Minibinder mutations against a Citreimonas salinaria receiver domain

The binder covers one helix of its target and the loops beside it, a surface where exposed hydrophobic side chains lie among several acidic ones. The target is a response regulator receiver domain-containing protein from Citreimonas salinaria, and the binder has 69 residues in three helices. All structures here, and all gains, losses and ties, are computed estimates rather than measurements.

Target sequence: MRNVGTTSVLILDDEVIVALDLAQTVEDAGFSVSGPFHAAAPALQAIEQAPPRAAILDVNLGGQKTSRDVAALLSDMDVPFIFLTGYDVSGSDVLEAFPAVERVSKPVDMVGLIGWVQKTVVR

Starting binder: MSEEERERRRRDELEILRRLRRIYRRRFREGRMTADDLLRFLRLVIEFHSNPPIVAEFARMVFEILASR

Predicted starting complex, target first:
Amino acid sequence: MRNVGTTSVLILDDEVIVALDLAQTVEDAGFSVSGPFHAAAPALQAIEQAPPRAAILDVNLGGQKTSRDVAALLSDMDVPFIFLTGYDVSGSDVLEAFPAVERVSKPVDMVGLIGWVQKTVVR
Amino acid sequence: MSEEERERRRRDELEILRRLRRIYRRRFREGRMTADDLLRFLRLVIEFHSNPPIVAEFARMVFEILASR
């Protein structure tokens, strides 16, 4: 089911429960989901095959891995994205590399996040 | 991660599970989600999620939904 065919929102988060919650919320808002992905490599492959209209990226992907490379690719392609930050308030080198990119801390305010998606992909 | 941050995470994860239980049960009852979908999600949670109590709760949710039909 997808009402906008090519309007997809990519989701990358190694915490599967959070990723499933995000996917359900994005789908309920009327958008399709690319993923959700739990590691950077499959997300990069999906972006190269079919760029999404927007993306939601957790900064940390476990094992000291981050979404930096995914963010860099999306930035190079002018695809808008938003960062999810962890339950702590600590900063990250990834966030410093992309200072203009909006960020949302966990627990995710789903109303605010969907508002961002709607503004970003419908325009 | 501080103990306060771990508790915020646990509380959020439990709230997420409550939402997913409600949504997946509805979709399953309406035929918009299959048993194969639920089992695929469970496999992903088992394989990638690091918190065993949350994995157990997700599994309980899946089996309760499958048994409710």

The target helix presents V16, I17, V18 and L20, followed by the polar D21, Q24, E27 and D28. Nearby loops supply E15, H38, Y87, D88, V89 and P107. Each trial mutates the current lead, initially the starting binder, and is compared with it.

Trial 1 makes E5→L in the binder's first helix, where the glutamate rests against target D88, acid beside acid. Predicted affinity is essentially unchanged, and the mutation is not kept. Leucine still touches D88 without the charge repulsion, which suggests that the repulsion costs little.

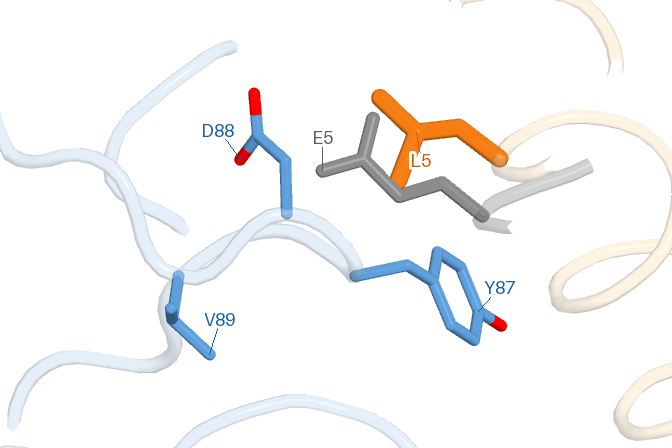
E5→L beside target Y87, D88 and V89, with the old side chain gray, the new one orange and target residues blue. The close-ups each come from a single predicted structure, whose polar contacts are dashed; the text follows the consensus of the predictions, so the two can differ.

Trial 2 combines R8→F and L20→M in the same helix. Binder R8 hydrogen-bonds to the backbone of target Y87, and binder L20 meets the target's own L20. The pair ranks far lower and is dropped. Phenylalanine lies against Y87 but cannot donate the hydrogen bond, while methionine spreads across target I17, L20 and D21. The lost bond is a plausible cause, though the two effects cannot be separated.

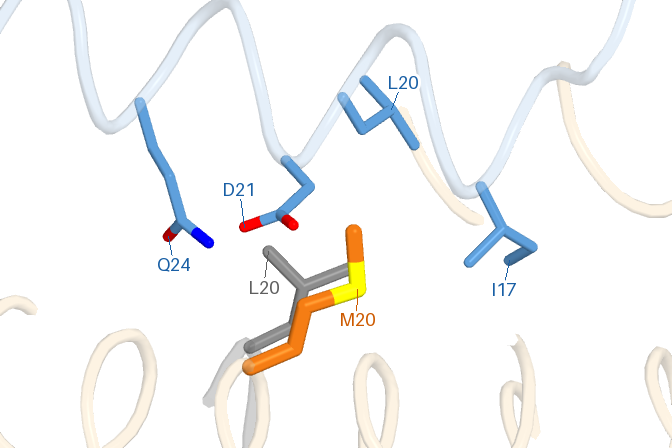
L20→M with target I17, L20, D21 and Q24.

Trial 3 makes E13→L at a first-helix position that has no consistent contact with the target. Predicted affinity rises, and this becomes the current lead. Leucine reaches target I17, and the binder's second helix adds contacts: L44 with target V16, V45 with I17, and F48 with H38. Binder I54 loses I17. A nonpolar side chain probably seals this hydrophobic patch better than a carboxylate, which is costly to bury.

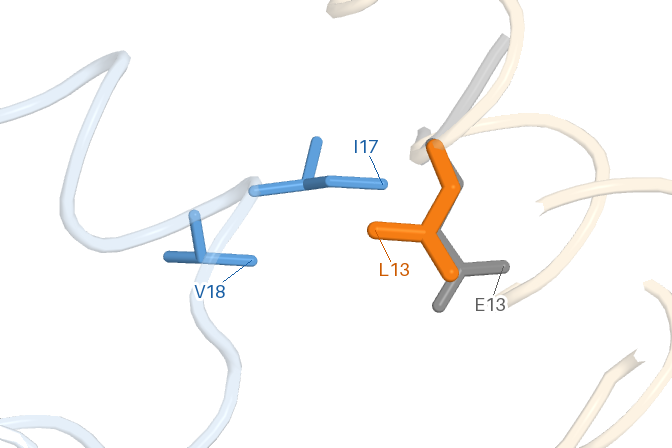
E13→L with target I17 and V18.

Trial 4 makes R27→K, late in the first helix, where arginine forms salt bridges with target E27 and D28. The variant scores far below the current lead and is discarded. Lysine hydrogen-bonds to target Q24 instead, and the binder shifts. Binder D37 and R40 approach target E27, while binder I16 and L17 lose their hold on target V18 and I17. The damage may come from this repositioning, since the charge itself is preserved.

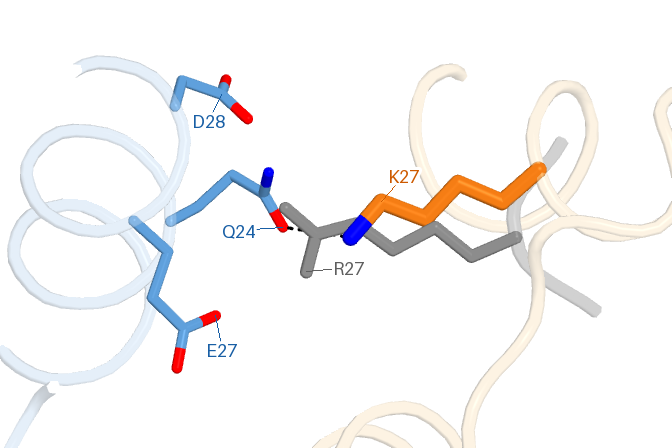
R27→K with target Q24, E27 and D28.

In trial 5, F48→R replaces a second-helix ring that sits against target V16 and H38. The mutation is expected to help and joins L13 in the current lead. Arginine retains both contacts and adds a hydrogen bond to the H38 backbone. This edge of the hydrophobic patch seems to suit a side chain with a nonpolar stem and a polar tip.

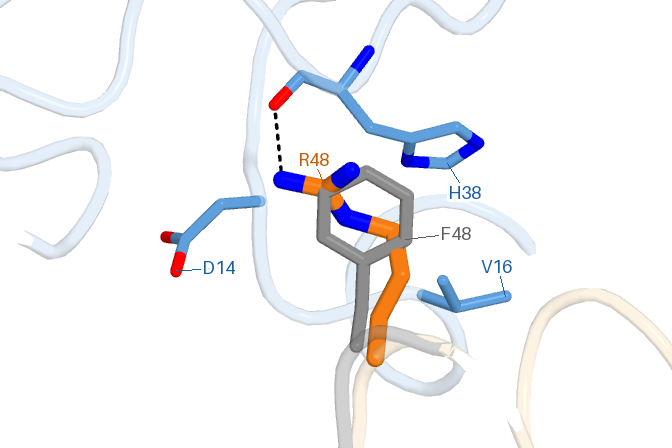
F48→R with target D14, V16 and H38.

Trial 6 makes Y24→H in the first helix, where tyrosine only grazes target L20. Predicted affinity falls, so tyrosine stays. Histidine grazes the same residue, and binder E5 gains a contact with target Y87, neither of which explains the drop. The larger ring may help support the binder's own fold.

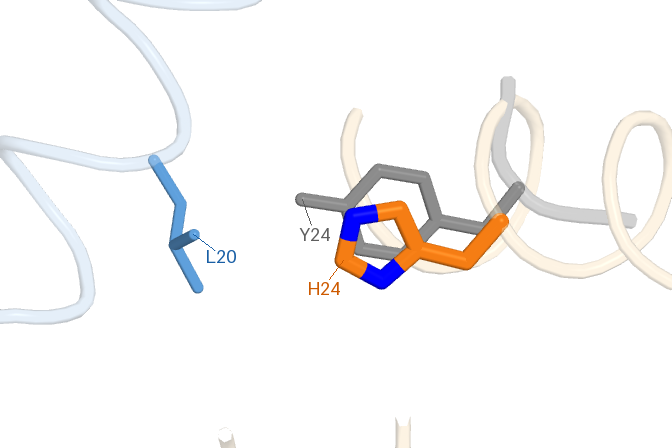
Y24→H with target L20.

Trial 7 makes R9→M, replacing a first-helix arginine that forms a salt bridge with target E15 and leans on Y87. The variant ranks about level with the current lead and is not adopted. Methionine gives up the salt bridge but stays against Y87, so a flexible chain along that ring may be enough.

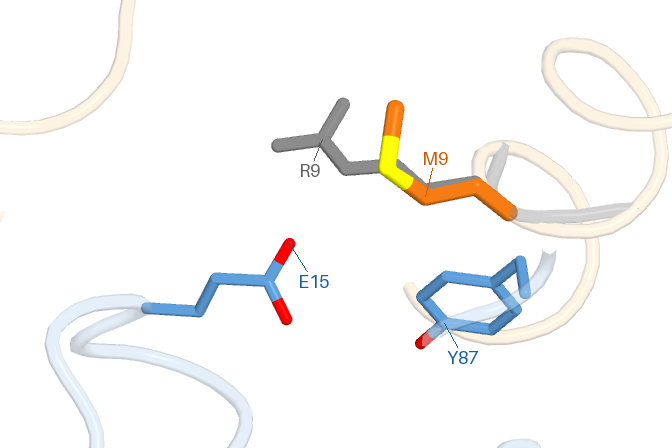
R9→M with target E15 and Y87.

Trial 8 pairs R9→Y with F58→H. Binder R9 contacts target E15 and Y87, while F58, in the third helix, covers target I17 and L20. Together they are expected to hurt badly, and neither is kept. Tyrosine hydrogen-bonds to E15 and touches Y87, but binder R8 loses its bond to the Y87 backbone and E5 leaves target D88. Histidine reaches I17 but not L20. A bulky ring disturbing the loop contacts and a polar ring weakening the hydrophobic center are both possible causes.

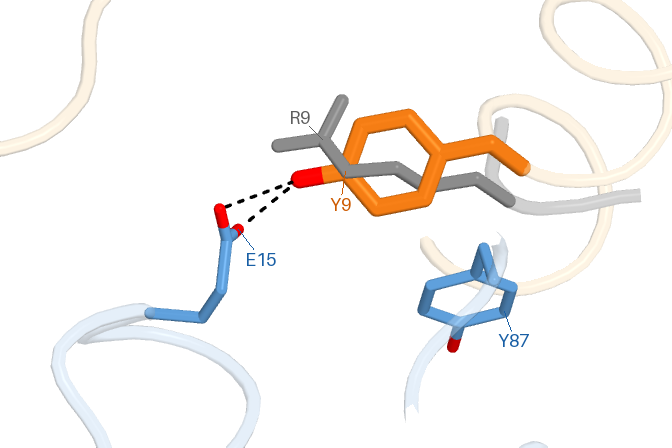
R9→Y with target E15 and Y87.

Trial 9 combines L20→N and H49→K. Binder L20 touches target L20, while H49, in the loop after the second helix, lies against target E15, V16 and I17 and hydrogen-bonds to the backbone of the latter two. Predicted affinity falls sharply, and the current lead stands. Asparagine hydrogen-bonds to target Q24, and lysine finds no lasting partner. Binder F58 also loses target L20, and R8 its backbone bond. Uncovering target L20 may be costly, but neither mutation is tested alone.

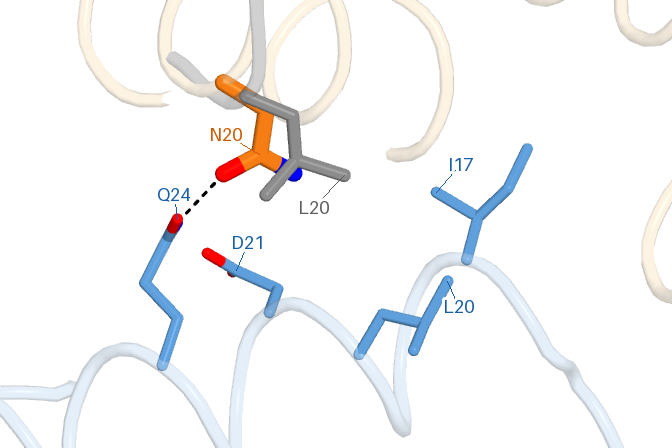
L20→N with target I17, L20, D21 and Q24.

Trial 10 makes R27→M, removing the arginine that pairs with target E27 and D28. It scores about the same as the current lead and is set aside. Methionine rests against target Q24, and the contact between the two L20 residues lapses. The salt bridges therefore look dispensable, which makes the shifted binder a likelier explanation for the lysine result than their loss.

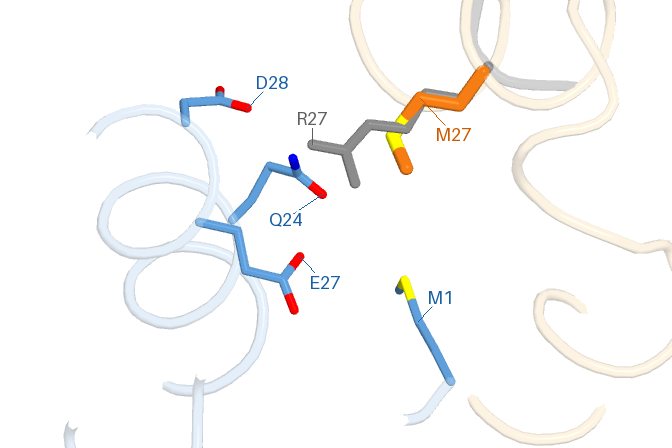
R27→M with target M1, Q24, E27 and D28.

Trial 11 makes R48→Q and H49→E together. Binder R48 touches target V16 and H38 and bonds to the H38 backbone, while H49 contacts target E15, V16 and I17. The pair ranks higher and is carried forward. Glutamine stays against V16 and H38 without the hydrogen bond, and glutamate gives up the histidine's contacts and sits near the similarly charged E15. These contacts do not account for the gain, and neither mutation can be credited alone. The result does suggest that the backbone bonds from R48 and H49 are not essential.

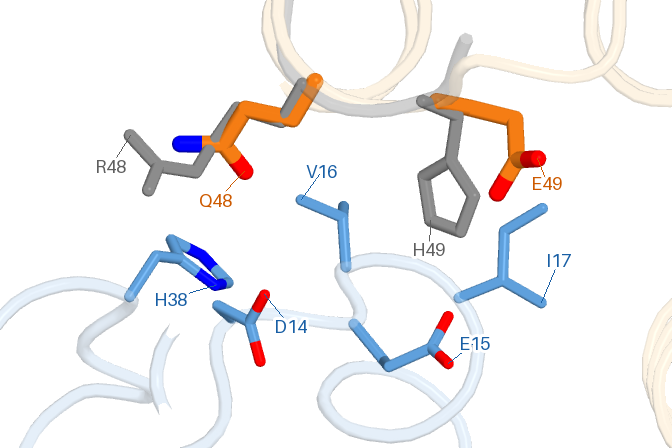
R48→Q and H49→E with target D14, E15, V16, I17 and H38.

Trial 12 makes L17→I in the binder's first helix, where leucine touches target I17. Predicted affinity holds steady, and leucine is retained. Isoleucine makes the same contact, so either shape of this aliphatic side chain appears to fit.

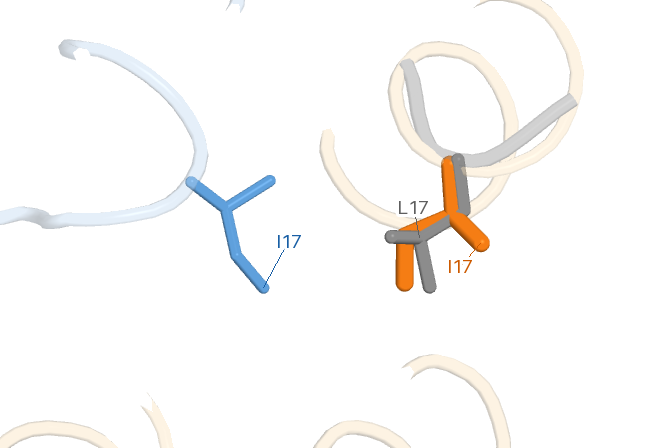
Binder L17→I with target I17.

Trial 13 combines E5→Q and R9→K. In the current lead, binder E5 touches target D88 and hydrogen-bonds to the V89 backbone, while R9 contacts E15 and Y87. The variant scores below the current lead and is dropped. Lysine keeps the E15 salt bridge and the Y87 contact. Glutamine bonds to the Y87 backbone, while binder R8 loses its own bond there and L44 loses target V16. Glutamine may be displacing R8, although the lysine could also contribute.

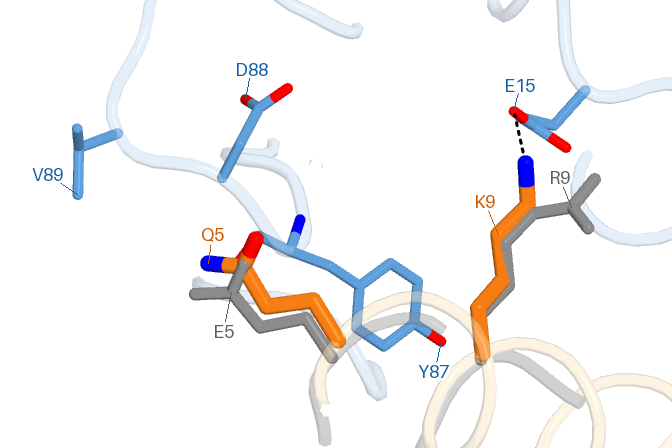
E5→Q and R9→K with target E15, Y87, D88 and V89.

Trial 14 makes R32→K in the loop after the binder's first helix, where arginine has no regular partner on the target. The mutation is expected to be neutral and is not kept. Lysine is equally unengaged. The contact between the L20 residues and the salt bridge from binder R27 to target E27 both lapse, apparently at little cost.

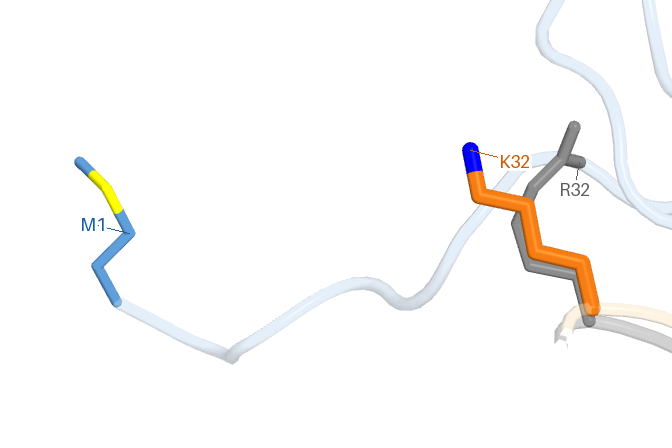
R32→K with target M1.

Trial 15 makes R32→M, removing the charge from that same unengaged arginine. The ranking is effectively unchanged, and arginine stays. Methionine makes no stable contact, and binder R27 again loses target E27. Position 32 probably lies outside the working interface.

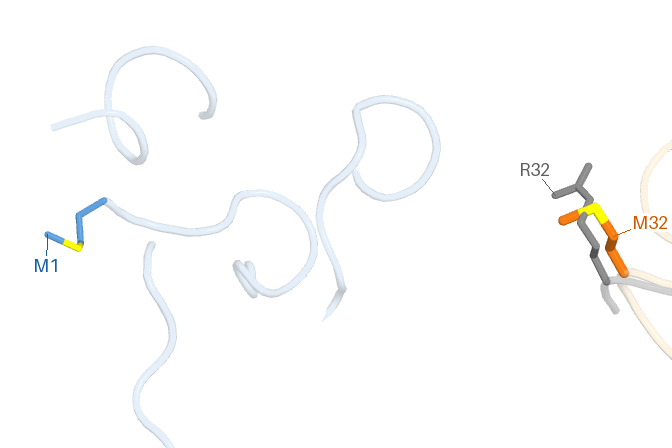
R32→M with target M1.

Trial 16 makes L13→T, changing the binder leucine that rests on target I17. Predicted affinity falls steeply, and the mutation is rejected. Threonine still touches I17, and binder I54 returns to it, but R8 loses its bond to the Y87 backbone and the L20 residues part. Smaller, more polar and less favorable in a helix, threonine probably fills this space poorly. Both glutamate and threonine thus fare worse here than leucine.

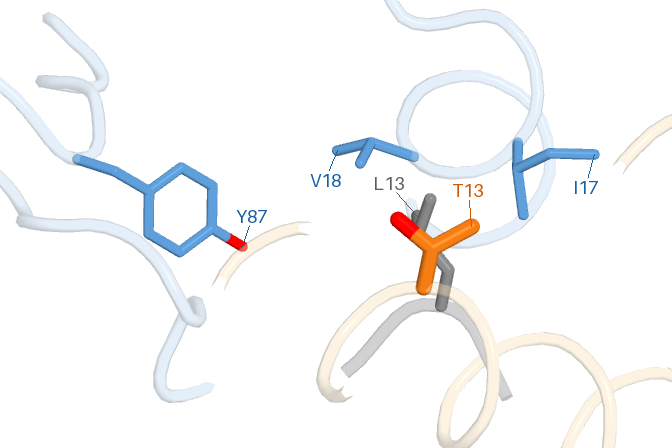
L13→T with target I17, V18 and Y87.

The best design overall comes from trial 11 and differs from the start by E13→L, F48→Q and H49→E. It ranks far higher than the starting binder, and its interface is predicted with confidence.

Final binder: MSEEERERRRRDLLEILRRLRRIYRRRFREGRMTADDLLRFLRLVIEQESNPPIVAEFARMVFEILASR

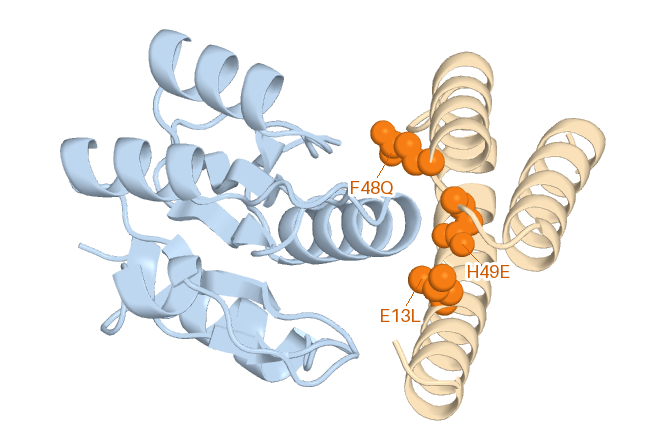
The final complex, with the target pale blue, the binder pale orange and the side chains that differ from the start as orange spheres.

The predictions favor a binder that covers target V16, I17, V18 and L20 with nonpolar side chains. Leucine at binder position 13 has the clearest support, and position 17 accepts leucine or isoleucine. Binder I16, L20, F41, L44, V45 and F58 complete the cover. Of these, only L20 and F58 are mutated, always alongside another change, so the case for keeping them is less direct. At the edge near target V16 and H38, arginine at 48 is favored over phenylalanine, and Q48 with E49 is favored further as a pair.

Around target Y87, the predictions favor keeping binder R8 and its backbone hydrogen bond. Every variant that loses this bond ranks lower, although each has other changes too. Binder D12 also bonds to Y87, and R19 pairs with target D21, but neither is tested. The salt bridges from binder positions 9 and 27 appear optional, since methionine serves about as well at either, and position 32 tolerates each residue tried. The changes to avoid are a small polar or acidic residue at 13, lysine at 27, histidine at 24, and combinations that pull R8 off the Y87 backbone or uncover target L20.